# Side-chain chemistry at a nanobody interface with DNA primase

This site on a Hyphomicrobiales DNA primase mixes aromatic and aliphatic side chains with charged residues, across both helices and loops. A binder must cover the nonpolar surface while leaving the polar groups with partners or access to water. All structures and binding outcomes here come from computation, and none is tested experimentally.

Target sequence: MKRRRINFERVASAALAAAPSIVSRWLPDGRREGVEWVARNPKRGDRRHGSLKINLSTGKWADFATGDGGRDLVALAAFLFDLKQPEAAEKVAGMLGVMAYDD

Starting nanobody: QVQLQESGGGLVQPGSSLRLSCAASGFTFLIYTMHWVRQAPGKGPEWVSSISASGRTKNYATSVKGRFSISRDNPSKTLYLQMNSLRPEDSAVYYCAREDLLRLEPHSISELYRGQGTQVTVSS

Backbone model:
Amino acid sequence: MKRRRINFERVASAALAAAPSIVSRWLPDGRREGVEWVARNPKRGDRRHGSLKINLSTGKWADFATGDGGRDLVALAAFLFDLKQPEAAEKVAGMLGVMAYDD
Amino acid sequence: QVQLQESGGGLVQPGSSLRLSCAASGFTFLIYTMHWVRQAPGKGPEWVSSISASGRTKNYATSVKGRFSISRDNPSKTLYLQMNSLRPEDSAVYYCAREDLLRLEPHSISELYRGQGTQVTVSS
Repeated sequence: MKRRRINFERVASAALAAAPSIVSRWLPDGRREGVEWVARNPKRGDRRHGSLKINLSTGKWADFATGDGGRDLVALAAFLFDLKQPEAAEKVAGMLGVMAYDD
Repeated sequence: QVQLQESGGGLVQPGSSLRLSCAASGFTFLIYTMHWVRQAPGKGPEWVSSISASGRTKNYATSVKGRFSISRDNPSKTLYLQMNSLRPEDSAVYYCAREDLLRLEPHSISELYRGQGTQVTVSS
């Protein structure tokens, strides 16, 4: 029997559906600016105001001061919590109450 | 292993000041909202204060606002509570606690991961 596979797209889609709730919880110092959540990058001794931006419509994010970035909120969790992508997907799925694995 | 270790409590007179410290290890301290929670004998836990990961957002319970000041030093992974103008009703075991950021809604304060606590006793 093949090893269970993580459905990254399902988890990322579920996270995107809850994006405003997720980003406000993970980055409470931020604020919404249009379609973006704008925050300081908490992984730096932070002098640059608002360098981390998350698009709430797509889930893509970047820190324009460091060049860090990712395509979805699972990648953001991996970055923020120092997780590998599979672990981040499992934890985000658990947070959202969705199945991480394909049947 | 996640560890939180509080220190700095003691027996003091009303009007005194104390500074509590919490040493954190075993997790990425700098990304977590941190809390102080206290519990007096025979009572449920009471939320005291919180501070965001960057240290820019600080919140206080009404009972301590203006007297207590929360702070953190991310390079040394240490959380602080400066307590001024202490009153007998501030007597409690004080715990530092870590926010569970992998939940959409916060746990109740009794469900937060917390250390073993440090005793603060304010009496004449």

Numbering is sequential along each chain and follows no antibody scheme. Every mutation is in the binder, and each mutant is compared with its parent, the best design up to that point.

## 1. Positions 99 and 105

With E to Y at position 99 and E to W at position 105, both in CDR3, the modelled interface deteriorates. In the parent, E99 forms a salt bridge with target R25, which binder E105 only grazes. Neither new side chain is placed reliably, so lost charge pairing is only a plausible explanation. The parent is kept.

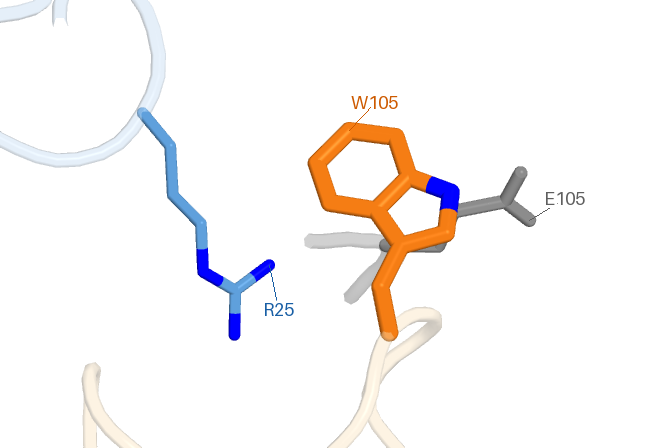
E to W at position 105 beside target R25, with the old side chain gray, the new one orange and the target blue. Only one of the repeated predictions is pictured each time, with dashes for its possible hydrogen bonds; the text goes by what most predictions agree on, which may be fewer bonds.

## 2. Position 102

L to F at position 102 in CDR3 is predicted to strengthen binding greatly. Leucine touches target F81 and K91; phenylalanine keeps both and also reaches W26 and M95. The larger ring probably fills this hydrophobic patch more completely. Elsewhere, binder T28 gains a hydrogen bond to the target F81 backbone, while binder E99 loses its packing against target R25. This mutant becomes the parent.

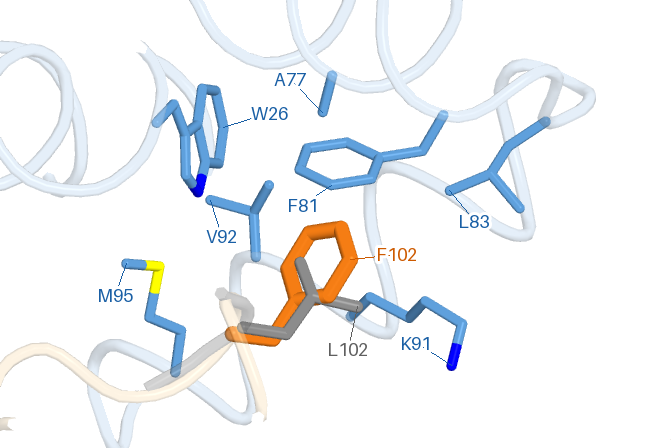
L to F at position 102 among target W26, F81, K91 and M95.

## 3. Positions 30 and 32

Computed binding goes down with L to I at position 30 and Y to L at position 32, both in CDR1. Isoleucine keeps contact with target K43 but loses P42, and leucine lacks the tyrosine's contact with target F81. Either loss may matter, even though binder F102 now reaches target A77. Neither mutation is retained.

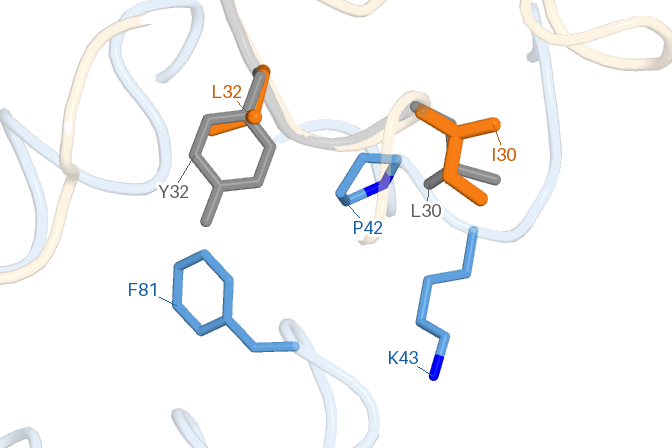
L to I at position 30 and Y to L at position 32, with target P42, K43 and F81.

## 4. Position 101

The mutant with L to F at position 101 in CDR3 is predicted to bind more weakly and is set aside. The ring adds packing against target W26, and other contacts appear elsewhere. However, binder T28 loses its hydrogen bonds to target F81 and D82, and binder L30 leaves target P42. Accommodating the ring may disturb CDR1.

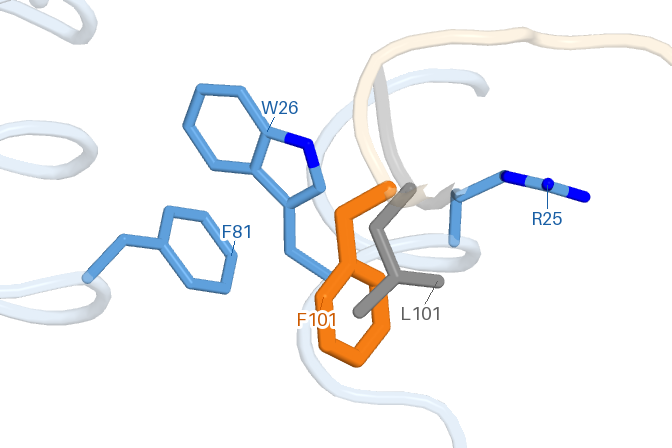
L to F at position 101 beside target R25, W26 and F81.

## 5. Position 32

Y to P at position 32 is predicted to weaken binding, so tyrosine stays. Proline makes no lasting contact with the target, which suggests that the tyrosine's packing against target F81 is useful. Proline may also constrain the CDR1 backbone.

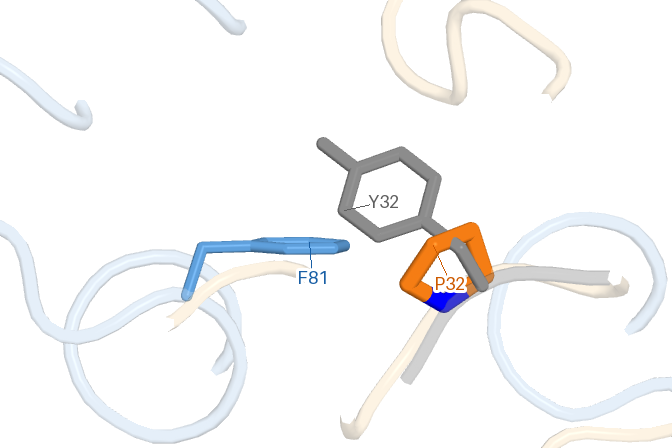
Y to P at position 32 beside target F81.

## 6. Positions 31 and 57

The modelled interface deteriorates sharply with I to Y at position 31 in CDR1 and T to I at position 57 in CDR2. Tyrosine retains target L80 and F81 but loses P42, while position 57 gives up a marginal contact with target D29. Binder T28 also loses its bond to the target F81 backbone. A poorer CDR1 fit is plausible, but neither mutation is tested alone. Both are dropped.

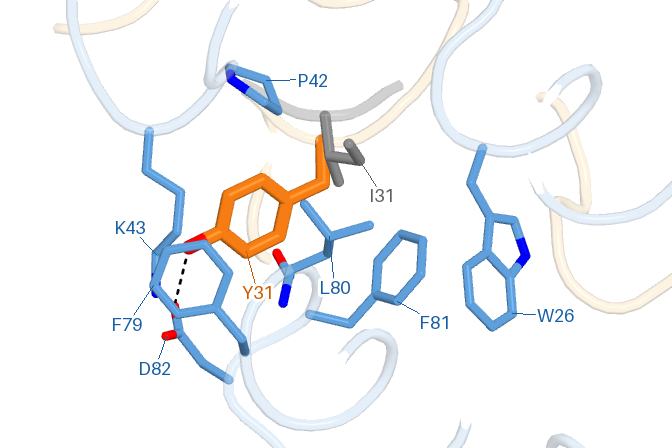
I to Y at position 31 near target P42, L80 and F81.

## 7. Positions 30 and 102

With L to S at position 30 and F to L at position 102, computed binding goes down steeply. Serine loses target K43 and only brushes P42, and leucine gives up target W26 and M95. Binder T28 and Y32 also lose contact with target F81. Given mutant 2, removing the ring probably accounts for much of the decline. The parent stands.

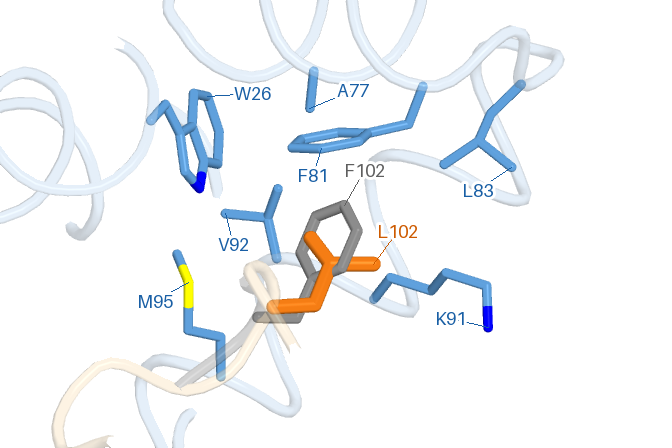
F to L at position 102 among target W26, F81, K91 and M95.

## 8. Positions 53 and 101

The modelled interface improves with A to S at position 53 in CDR2 and L to M at position 101. Methionine keeps the leucine's contacts with target R25 and F81 and its backbone hydrogen bond to W26, and adds packing against W26. Neither residue at position 53 engages the target steadily, so the flexible methionine is the likelier contributor, though it is not isolated. Both mutations are carried forward.

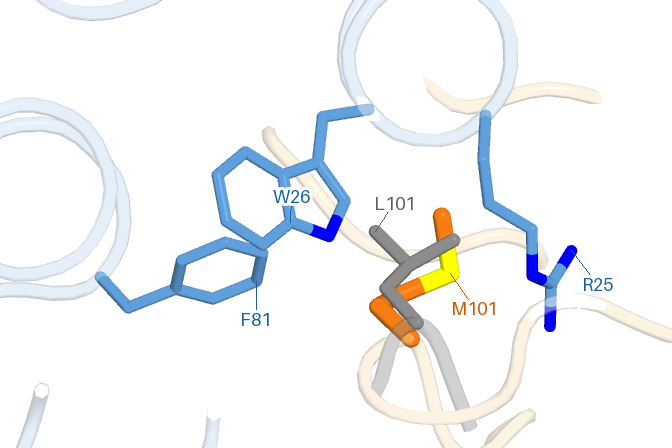
L to M at position 101 beside target R25, W26 and F81.

## 9. Positions 32 and 102

Y to F at position 32 with F to M at position 102 is predicted to weaken binding greatly. Binder F32 still lies against target F81, but binder M102 misses target M95. Binder T28 loses its bond to target F81, and binder R56 its packing against target D29. The pattern fits a preference for a ring at position 102, although the lost tyrosine hydroxyl could contribute. The parent is unchanged.

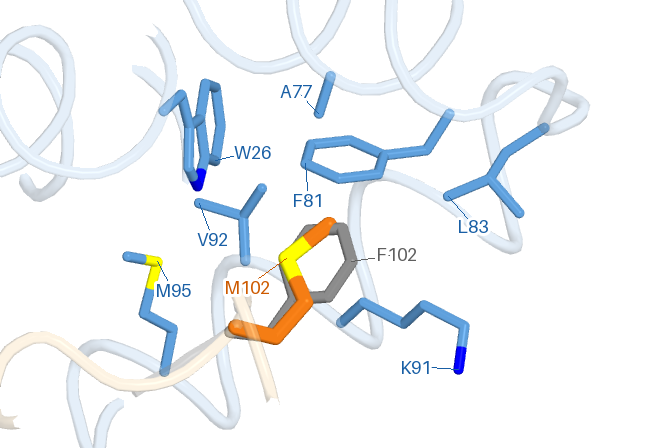
F to M at position 102 among target W26, F81, K91 and M95.

## 10. Position 101

After M to F at position 101, computed binding goes down sharply, and methionine is retained. Both residues contact target R25, W26 and F81. As in mutant 4, however, binder T28 loses its hydrogen bonds and binder L30 leaves target P42. The recurrence suggests that a rigid ring here unsettles CDR1.

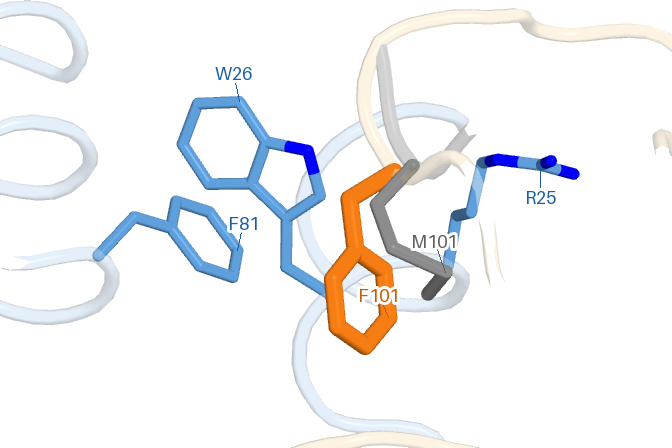
M to F at position 101 beside target R25, W26 and F81.

## 11. Positions 32 and 53

The mutant with Y to V at position 32 and S to L at position 53 is predicted to bind far more weakly. Valine fails to reach target F81. Binder L53 gains contact with target P42, while binder L30 loses both P42 and K43, so the leucines may compete for space. Both mutations are discarded.

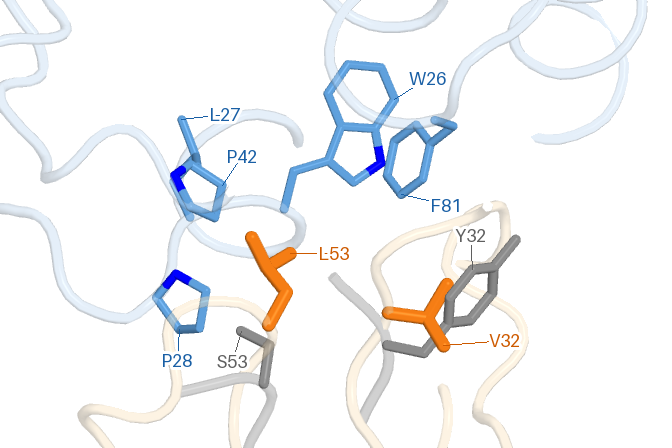
S to L at position 53 and Y to V at position 32, near target W26, P42 and F81.

## 12. Positions 32 and 56

Y to H at position 32 and R to T at position 56 in CDR2 leave computed binding essentially unchanged. Histidine preserves ring contact with target F81. Threonine keeps the packing against target D29, adds a hydrogen bond to it and removes a positive charge near target R40. Both mutations may be tolerated, or their effects may cancel. The parent is kept.

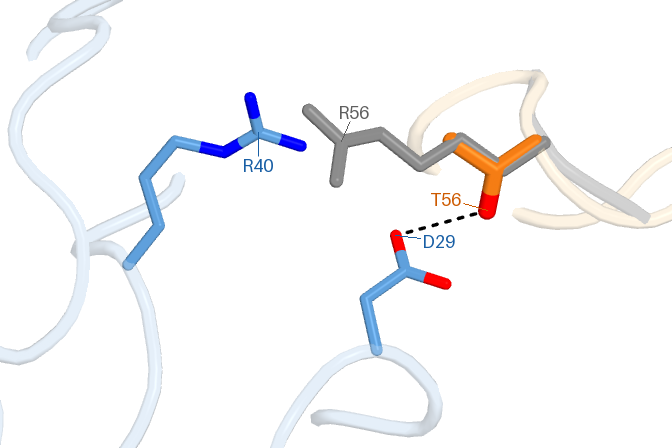
R to T at position 56 near target D29 and R40.

## 13. Positions 101 and 103

With M to L at position 101 and R to T at position 103 in CDR3, the modelled interface deteriorates. Leucine loses packing against target R25 and W26, and binder R56, E99 and L104 also shed contacts. Threonine keeps the backbone hydrogen bond to target R25 and adds another bond to it, which apparently does not compensate. Neither mutation is retained.

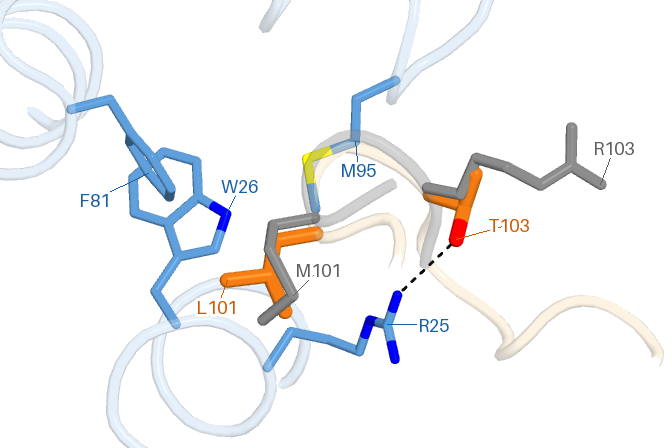
M to L at position 101 and R to T at position 103, with target R25, W26, F81 and M95.

## 14. Positions 54 and 56

S to G at position 54 and R to N at position 56, both in CDR2, are predicted to weaken binding and are dropped. A backbone hydrogen bond replaces the serine's bond to target D29, and asparagine rests against D29 as arginine does. Such similar contacts do not explain the result; added flexibility from glycine is one possibility.

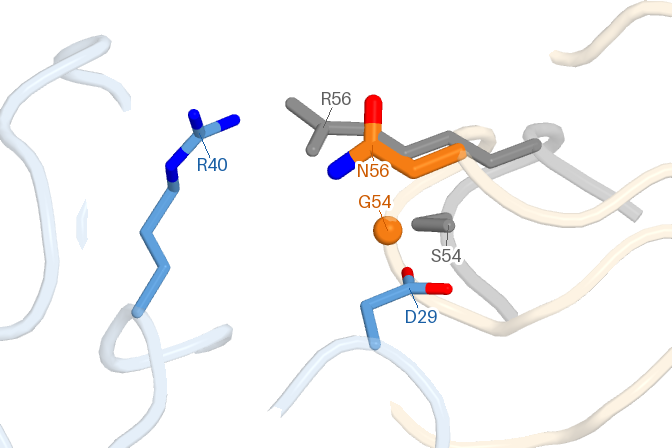
R to N at position 56 and S to G at position 54, near target D29 and R40.

## 15. Positions 53 and 107

Computed binding goes up with S to N at position 53 and H to S at position 107 in CDR3. Asparagine forms a hydrogen bond to the target W26 backbone that serine lacks. Binder S52 gains a bond to target D29, and binder R56 shifts from D29 to target R40. Position 107 has no stable contact either way, so CDR2 is the likelier, though unproven, source of the gain. This mutant becomes the parent.

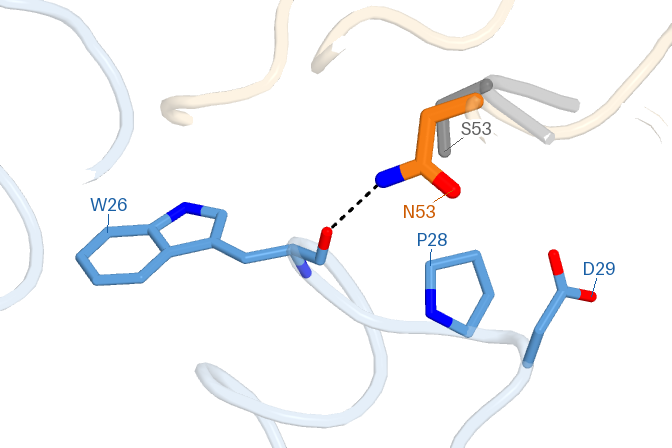
S to N at position 53 beside target W26, P28 and D29.

## 16. Positions 32 and 100

The mutant with Y to D at position 32 and D to S at position 100 in CDR3 is predicted to bind more weakly and is not kept. Position 100 retains its backbone hydrogen bond to target R25, but position 32 loses target F81. Binder T28 trades its bond to target D82 for packing, and binder L30 leaves target P42 and K43. These changes point tentatively to CDR1.

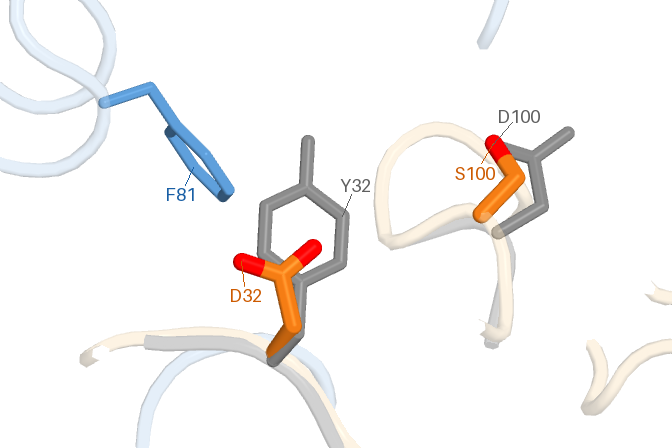
D to S at position 100 and Y to D at position 32, with target F81.

## What the predictions favor

Mutant 15 ranks highest and is predicted to bind far more tightly than the start, with a confidently modelled interface. It differs by A to N at position 53, L to M at position 101, L to F at position 102 and H to S at position 107.

Its sequence: QVQLQESGGGLVQPGSSLRLSCAASGFTFLIYTMHWVRQAPGKGPEWVSSISNSGRTKNYATSVKGRFSISRDNPSKTLYLQMNSLRPEDSAVYYCAREDMFRLEPSSISELYRGQGTQVTVSS

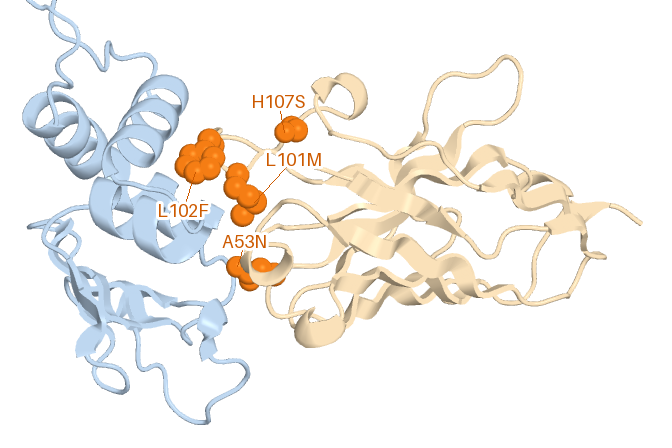
The whole complex, with the target pale blue, the binder pale orange and the side chains that differ from the start as orange spheres.

The predictions favor a hydrophobic CDR3 against target W26, F81 and M95. Phenylalanine at binder position 102 has the clearest support, while flexible methionine appears to suit position 101, and binder L104 extends the packing. Binder E99 supplies a negative charge for target R25, which also hydrogen-bonds with the CDR3 backbone.

In CDR1, the favored designs keep T28 for hydrogen bonding, aliphatic L30 and I31 around target P42, and an aromatic ring at position 32 against target F81. In CDR2, they use small hydroxyl residues at positions 52, 54 and 57 for target D29, and asparagine at position 53 for the target W26 backbone.

The predictions argue against phenylalanine at position 101, non-aromatic residues at positions 32 and 102, and added bulk that gains a local contact at the expense of those made by CDR1.